Side-chain preferences of a minibinder directed at RutB

The target is the peroxyureidoacrylate/ureidoacrylate amidohydrolase RutB from Actinomycetes, and the sequence used here may represent one domain of the protein. The site is a surface of helices and loops that offers hydrophobic side chains, polar groups and exposed backbone to a 79-residue minibinder. All structures and binding outcomes described here come from computation, not from experiment.

Target sequence: MTPAVVVIDVQNDFCHPRGVFAGAGLVVDDLDGLVANINTLVARAREQDVPVVWVTMEWADDAEVGLLASRSPFLATAGLRAGTWGCEPVDGLDVRPADRFVRKTRFSSFHRTGLEATLTELGADTLVVAGVRTDFCVESTVRDAFFRDYRAVVVRDAVAGYFPDLHENSLRVMGTVFARIAGTASEALPLPVGGAG

Starting binder sequence: SEFDRDLSTAEEYREALEEFLELKRELGGDPQYQMFLAGMTYFFNQLKKVEPGSPEAKALFEILREIHRALEEERRARQ

A model of the two together, with the target as the first chain:
């Protein structure tokens, strides 16, 4: 099994207390802890020559938001617009120029993106997943990975959501057949030898 | 509802805010309303930053009316 770490949407608008989502009352409870846990995972990946892929969500204009604008009205005119501070990764993430970068416009990191091509180029067959939001972009990506015969490991202490009950339910659902749920980075990497993964 | 009124005064704004806070208490635990309530939270927070009765305030409140209308439509569909 050949892993790649995939960090999803840890961006100022999703996570920062001055971002658009926090302005809508959607708050990542312990952002500093989340960043520290993601950096522990990334450091562990680098020690093992495991590639790191940073996934970010952004929209070029209001029309690109699509159906989500009618279901989350604050996004119709605000947030995640290309070239804004809101699209930037949260300060303190260990992002390096040699890492891989994938941009998306929808919840799944696979939907109309270069992620599958990037994973093929890296020779990866297993995603080690971190980021936000557990029950939306993380779960959508994990489900789409499963449909493409990728193995997935979700790192519990390196994912976050806005609602504890939806977060916990999403982890339970993903843990059924879609992914292995690892508690921490040390449980996620290295991948188990000869086991289902 | 208070959202159907012209918000030309601080009193009318306060009454709409009180109705919103009651909706949030009543519906905030139900996932189907969470994003509508988040939208209302966002635009009430923007409304605090502008002059009452200004064109900006009226535009923001029109958005709040539309969100409130969509929320009420969702509630009726679930009865």
């Amino acid at each position: 099994m050949t892993p790649a770490v995939v960090v999803i949407d840890v961006q100022n608008d999703f996570c920062h207390p001055r971002g658009v989502f926090a302005g809508a009352g959607l708050v990542v409870d312990d952002l500093d802890g989340l960043v520290a846990n993601i950096n522990t995972l990334v450091a562990r990946a680098r020690e093992q020559d495991v590639p790191v892929v940073w996934v970010t969500m952004e929209w070029a204009d209001d029309a690109e938001v699509g159906l989500l604008a009618s279901r989350s009205p604050f996004l119709a005119t605000a947030g995640l617009r290309a070239g804004t501070w809101g699209c930037e990764p949260v300060d303190g993430l260990d992002v390096r120029p040699a890492d891989r970068f994938v941009r998306k416009t929808r919840f799944s990191s696979f939907h109309r993106t270069g992620l599958e091509a990037t994973l093929t180029e890296l020779g990866a067959d297993t995603l080690v997943v971190a980021g936000v939001r557990t029950d939306f972009c993380v779960e959508s990506t994990v489900r789409d990975a499963f449909f493409r015969d990728y193995r997935a490991v979700v790192v519990r202490d390196a994912v976050a959501g806005y609602f504890p009950d939806l977060h916990e339910n999403s982890l339970r659902v993903m843990g059924t057949v879609f992914a292995r749920i690892a508690g921490t980075a040390s449980e996620a990497l290295p991948l188990p030898v000869g086991g289902a993964g | 509802s208070e959202f159907d009124r012209d918000l030309s005064t601080a009193e009318e704004y306060r009454e709409a805010l009180e109705e919103f806070l009651e909706l949030k208490r009543e519906l905030g635990g139900d996932p189907q309303y969470q994003m509508f309530l988040a939208g209302m939270t966002y635009f009430f927070n923007q409304l605090k930053k502008v002059e009452p009765g200004s064109p900006e305030a009226k535009a923001l409140f029109e958005i709040l009316r539309e969100i409130h209308r969509a929320l009420e439509e969702e509630r009726r569909a679930r009865q």

In the starting design, the binder meets the site mainly through its second helix. Binder Gln34 rests against target Phe163, Met35 lies among target Leu26, Ser72 and Phe74, and Ala38 touches target Leu26 and Phe74. Further along, binder Thr41 meets target Ala24, Tyr42 is surrounded by target Val20, Gly23, Ala24, Phe74 and Ala78, and Phe43 leans on target Phe74. Binder Asn45 forms a hydrogen bond with the backbone of target Gly23. From the binder's third helix, Ile67 reaches target Pro73. This design is the first running best, and each trial is built on, and compared with, the running best at that point.

Trial 1. With T41A, in the second helix, predicted binding is weaker. Binder Thr41 sits against target Ala24, and once it is shortened to alanine the binder can no longer be placed reliably on the target. The branched threonine probably fills space beside a small target residue that a single methyl group cannot. Thr41 stays.

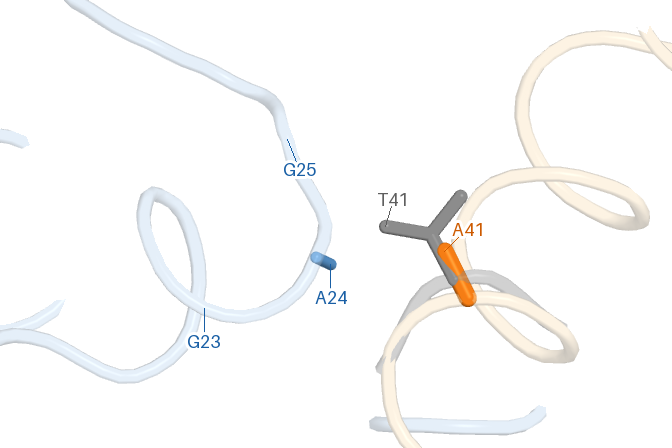
T41A beside target Gly23, Ala24 and Gly25, with the old side chain in gray, the new one in orange and the target's residues in blue. Each close-up shows one of several predicted models, with close polar atoms joined by dashes; a bond that most other predictions lack is treated as absent in the text.

Trial 2. Q34H+I63L+I67T+A70R is favored by the calculation and becomes the running best. In the second helix, His34 keeps the glutamine's contact with target Phe163, and in the third, Thr67 keeps the isoleucine's contact with target Pro73. The other two positions, also in the third helix, previously had no stable partner. Leu63 now touches target Thr77, and the long Arg70 donates a hydrogen bond to the backbone of target Ser70. Binder Phe43 also gains a contact with target Pro73. Fuller engagement of the third helix is a plausible explanation, but no single change can be given the credit.

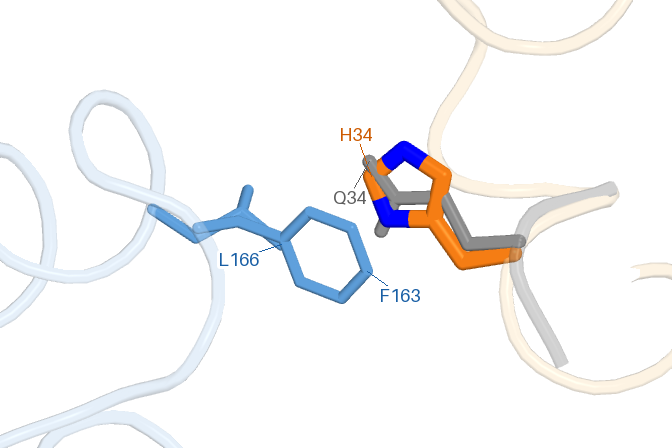
Q34H with target Phe163 and Leu166.

Trial 3. P31N, early in the second helix, is expected to hurt. The proline lies against target Leu166, and the asparagine retains that contact while adding a hydrogen bond to target Asp165, so the contacts do not explain the loss. Proline's rigidity may steady this end of the helix, whereas an exposed hydrogen bond often gains little over bonding to water. Pro31 is kept.

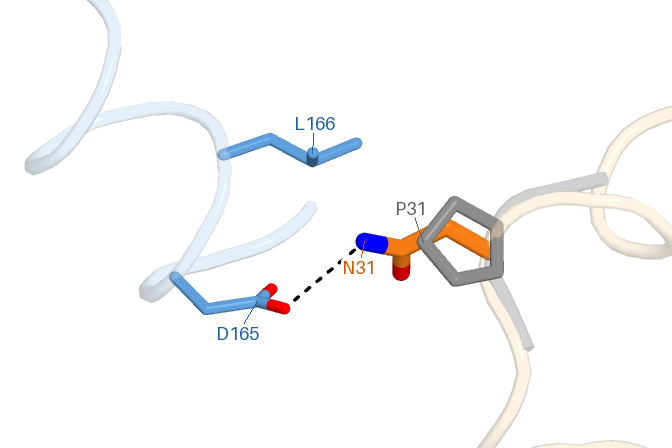
P31N next to target Asp165 and Leu166.

Trial 4. L63R leaves predicted binding about the same. The leucine's nonpolar contact with target Thr77 gives way to a hydrogen bond from arginine, and binder Phe43 loses touch with target Pro73. Threonine carries both a methyl and a hydroxyl group, which may let it accept either kind of partner. The running best retains Leu63.

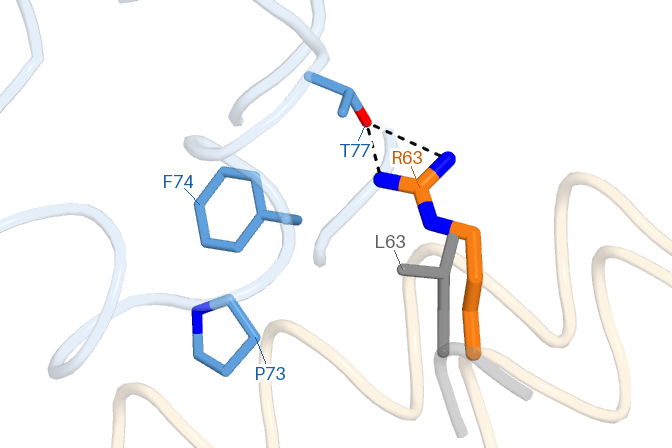
L63R with target Pro73, Phe74 and Thr77.

Trial 5. The calculation is essentially indifferent to E74D, in the third helix. Binder Glu74 forms a salt bridge with target Arg71, whereas aspartate, shorter by one methylene, finds no lasting partner. The contact between binder Leu63 and target Thr77 lapses as well. Neither interaction therefore appears to contribute much, and the change is not carried forward.

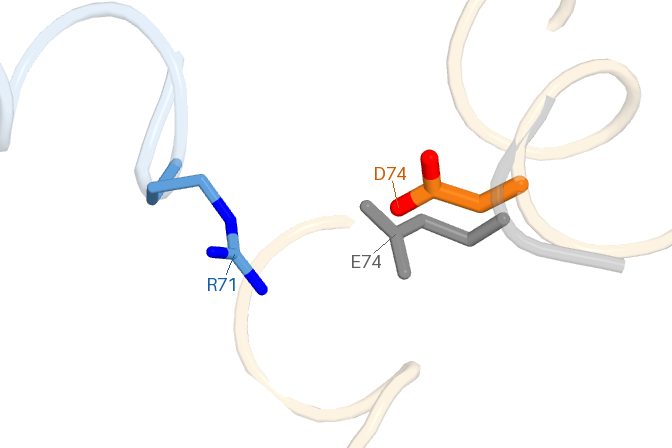
E74D and target Arg71.

Trial 6. Predicted binding is far weaker for M35K+F36E+N45E+T67A. In the running best, Met35 contacts target Leu26, Ser72 and Phe74, binder Phe36 and Thr67 both touch target Pro73, and Asn45 bonds to the backbone of target Gly23. The variant has no dependable bound arrangement, so its contacts cannot be read. Placing three charged side chains against largely uncharged partners may carry a heavy cost in lost hydration, although the damage cannot be traced to one position. All four changes are discarded.

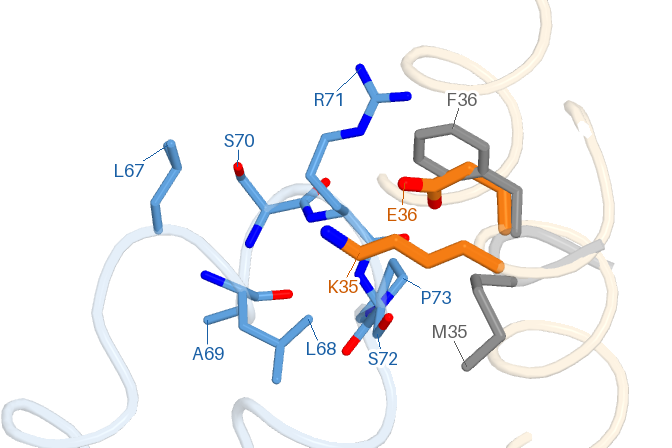
M35K+F36E, with the variant laid onto the earlier design's pose, beside target Leu67 through Pro73.

Trial 7. M35E is expected to help, and it joins the running best. Where the methionine lay against target Leu26, Ser72 and Phe74, the glutamate keeps only Ser72, with which it also forms a hydrogen bond. Since the prediction improves as hydrophobic contacts are given up, methionine may simply be an awkward fit in this partly polar spot. The trial does not separate the benefit of removing it from that of adding a carboxylate.

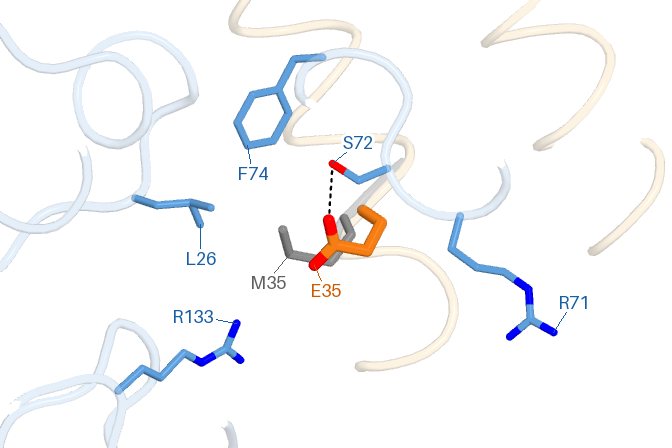
M35E among target Leu26, Arg71, Ser72, Phe74 and Arg133.

Trial 8. G39S, within the second helix, makes predicted binding stronger and is carried forward. The glycine only grazes target Pro73 and Phe74, while serine settles against both and forms a hydrogen bond with the Phe74 backbone. The surroundings adjust too: binder Glu35 gains a salt bridge with target Arg133, Phe36 makes steady contact with target Pro73, and Phe43 reaches target Thr77. In exchange, binder Ala38 parts from target Phe74, and Thr67 from target Pro73. A small polar side chain seems to fill a gap left by glycine and to seat the helix more favorably.

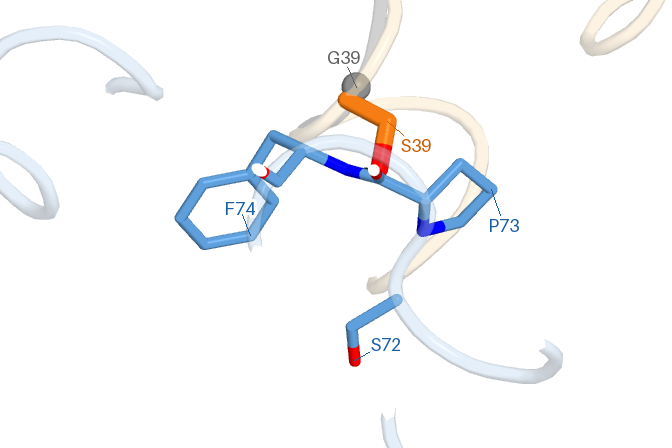
G39S facing target Ser72, Pro73 and Phe74.

Trial 9. S39E is strongly disfavored by the calculation. Serine fits closely against target Pro73 and Phe74, but with glutamate no convincing complex is obtained. The likely reason is that the space is too shallow for a long side chain and offers nothing to compensate a buried negative charge. Ser39 remains.

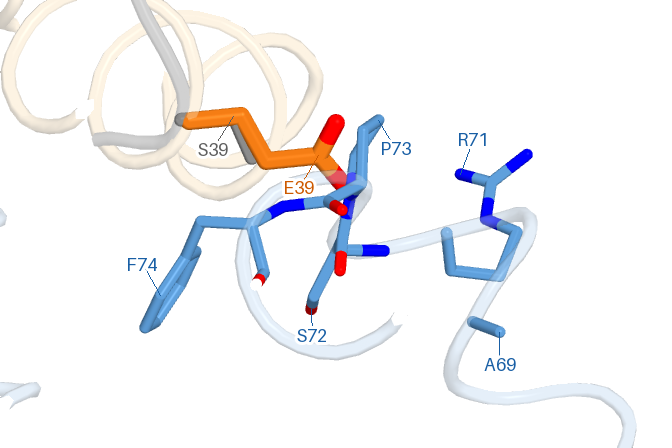
S39E, with the variant laid onto the earlier design's pose, near target Ala69, Arg71, Ser72, Pro73 and Phe74.

Trial 10. With F43Y, one turn further along the helix, the prediction hardly moves. The phenylalanine contacts target Pro73, Phe74 and Thr77. Tyrosine stays against Phe74 and hydrogen-bonds to the backbone of Pro73 and Phe74, but both it and binder Leu63 lose contact with Thr77. The polar gains may roughly cancel the lost packing, and the running best keeps Phe43.

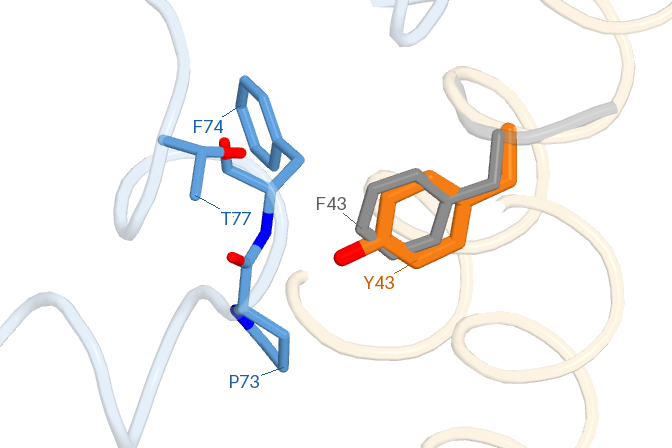
F43Y alongside target Pro73, Phe74 and Thr77.

Trial 11. E35A is expected neither to help nor to hurt. Alanine still touches target Ser72 but gives up the hydrogen bond to it and the salt bridge with target Arg133. These polar interactions seem to bring little net benefit, which suggests that the gain in trial 7 owes more to the departure of methionine than to the arrival of a charge. Glu35 is retained.

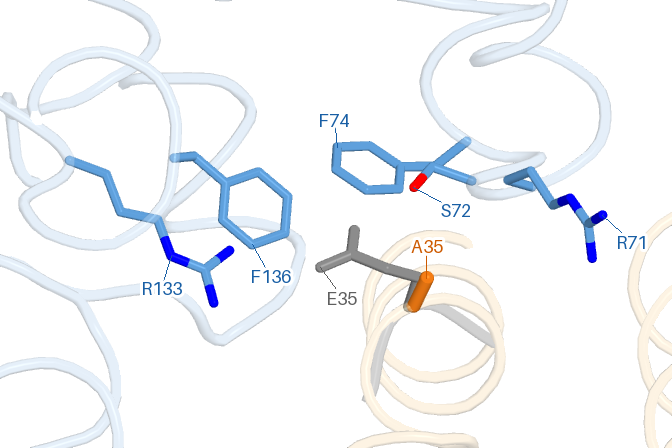
E35A with target Arg71, Ser72, Phe74, Arg133 and Phe136.

Trial 12. Predicted binding is effectively unchanged by R70K. Binder Arg70 hydrogen-bonds to the backbone of target Ser70, whereas lysine, with the same charge but less reach, merely brushes that residue. The bond thus looks dispensable and is unlikely, on its own, to account for the gain in trial 2. Arg70 stays in place.

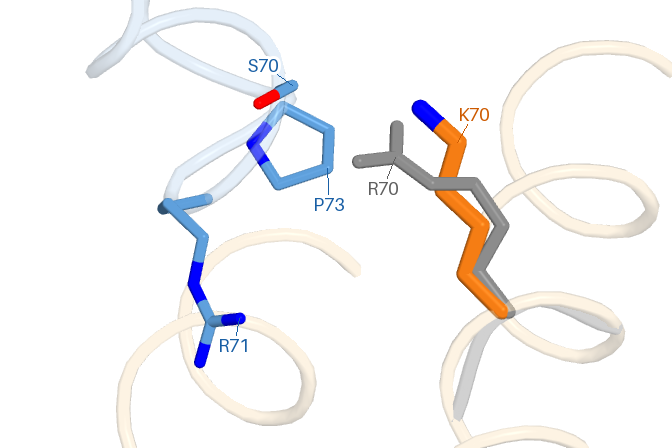
R70K near target Ser70, Arg71 and Pro73.

Trial 13. Q32I+E35L+A38V+Y42F, all in the second helix, is expected to hurt severely. Beforehand, binder Gln32 has no consistent target contact, Glu35 engages target Ser72 and Arg133, Ala38 meets target Leu26, and Tyr42 nestles among target Val20, Gly23, Ala24, Phe74 and Ala78. Afterwards the binder's position is too uncertain to assign contacts. A bulky nonpolar residue at 35, crowding at 38 and loss of the tyrosine hydroxyl are all possible causes, which this trial cannot distinguish. The more hydrophobic variant is set aside.

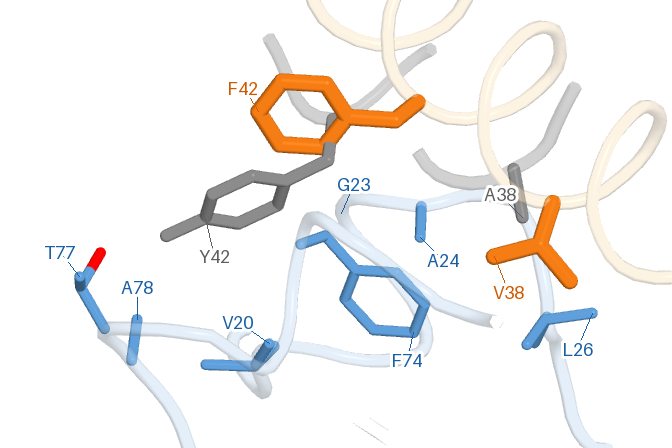
A38V+Y42F with target Val20, Gly23, Ala24, Leu26, Phe74, Thr77 and Ala78.

Trial 14. F36L is neutral in the calculation. Leucine rests on target Pro73 just as phenylalanine does, so the proline ring appears to be served equally well by an aliphatic or an aromatic neighbor. The running best continues with Phe36.

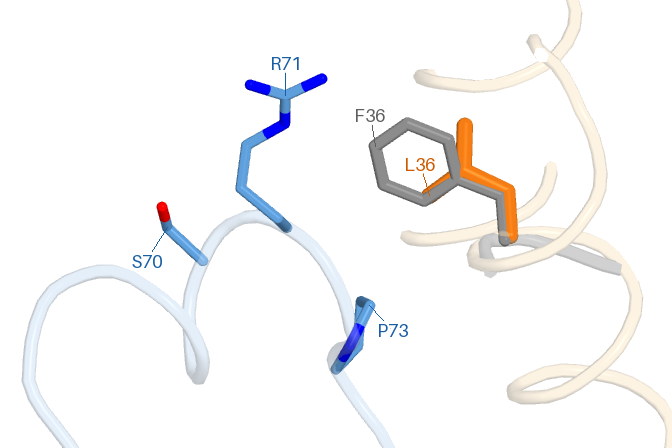
F36L beside target Ser70, Arg71 and Pro73.

Trial 15. A38V, made alone, weakens predicted binding. Alanine touches target Leu26, and valine reaches both Leu26 and Phe74, so no lost contact explains the result. The branched side chain may crowd a close approach between the proteins, and it is also less suited to a helix than alanine. This change may contribute to the decline in trial 13, though alone it does not reproduce so large a loss. Ala38 is kept.

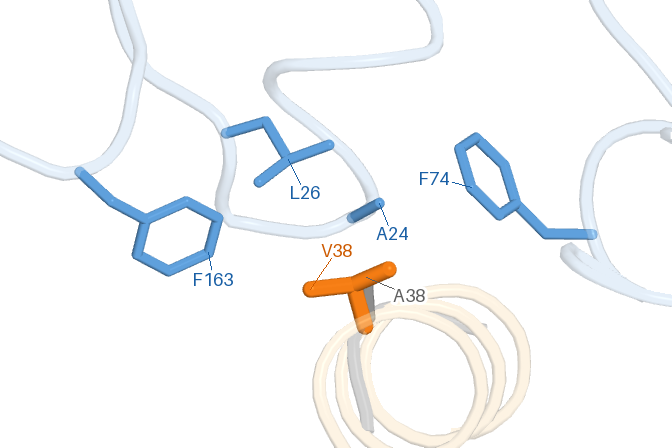
A38V facing target Ala24, Leu26, Phe74 and Phe163.

Trial 16. A38F is also disfavored by the calculation. The ring extends beyond the alanine's partner, target Leu26, to Phe74 and Phe163. At the same time binder Pro31 loses target Leu166, and Glu35 trades its salt bridge with target Arg133 for a contact with target Arg71. As both valine and phenylalanine add contacts yet fare worse, size is the likeliest common cause, with extra bulk disturbing how the helix sits. The change is not adopted.

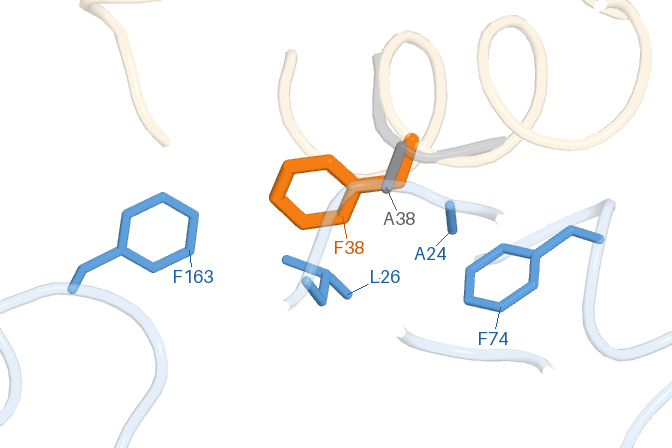
A38F among target Ala24, Leu26, Phe74 and Phe163.

The best design overall is the one reached in trial 8, which carries Q34H+M35E+G39S+I63L+I67T+A70R. Its predicted binding is far stronger than that of the starting design, and its interface is modelled with confidence.

Final binder sequence: SEFDRDLSTAEEYREALEEFLELKRELGGDPQYHEFLASMTYFFNQLKKVEPGSPEAKALFELLRETHRRLEEERRARQ

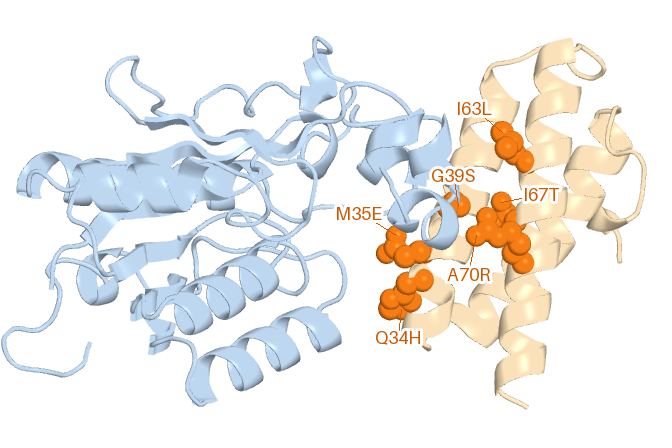
The whole final complex, with the target in pale blue, the binder in pale orange and the side chains that differ from the start as orange spheres.

Against this target, the predictions favor a binder whose second helix lies close against target Ala24, Leu26, Pro73 and Phe74. The center of that helix calls for small side chains: alanine at 38, and at 39 a serine that fills the gap and bonds to the target backbone. Around them, threonine is preferred to alanine at 41 and proline to asparagine at 31. Position 35 does as well with alanine as with glutamate, which outperforms methionine. Position 36 accepts phenylalanine or leucine, and 43 phenylalanine or tyrosine. Binder His34, the extensively engaged Tyr42 and Asn45 complete this face, although none is tested alone. The third helix adds contacts through Leu63, Arg70 and Glu74, each of which tolerates the substitution tried.

The calculation disfavors added bulk at 38, a long acidic side chain at 39, and the combined changes that make the binding face much more charged or much more hydrophobic. At this site, close fit appears to be a better guide to predicted binding than the addition of another contact, hydrogen bond or salt bridge.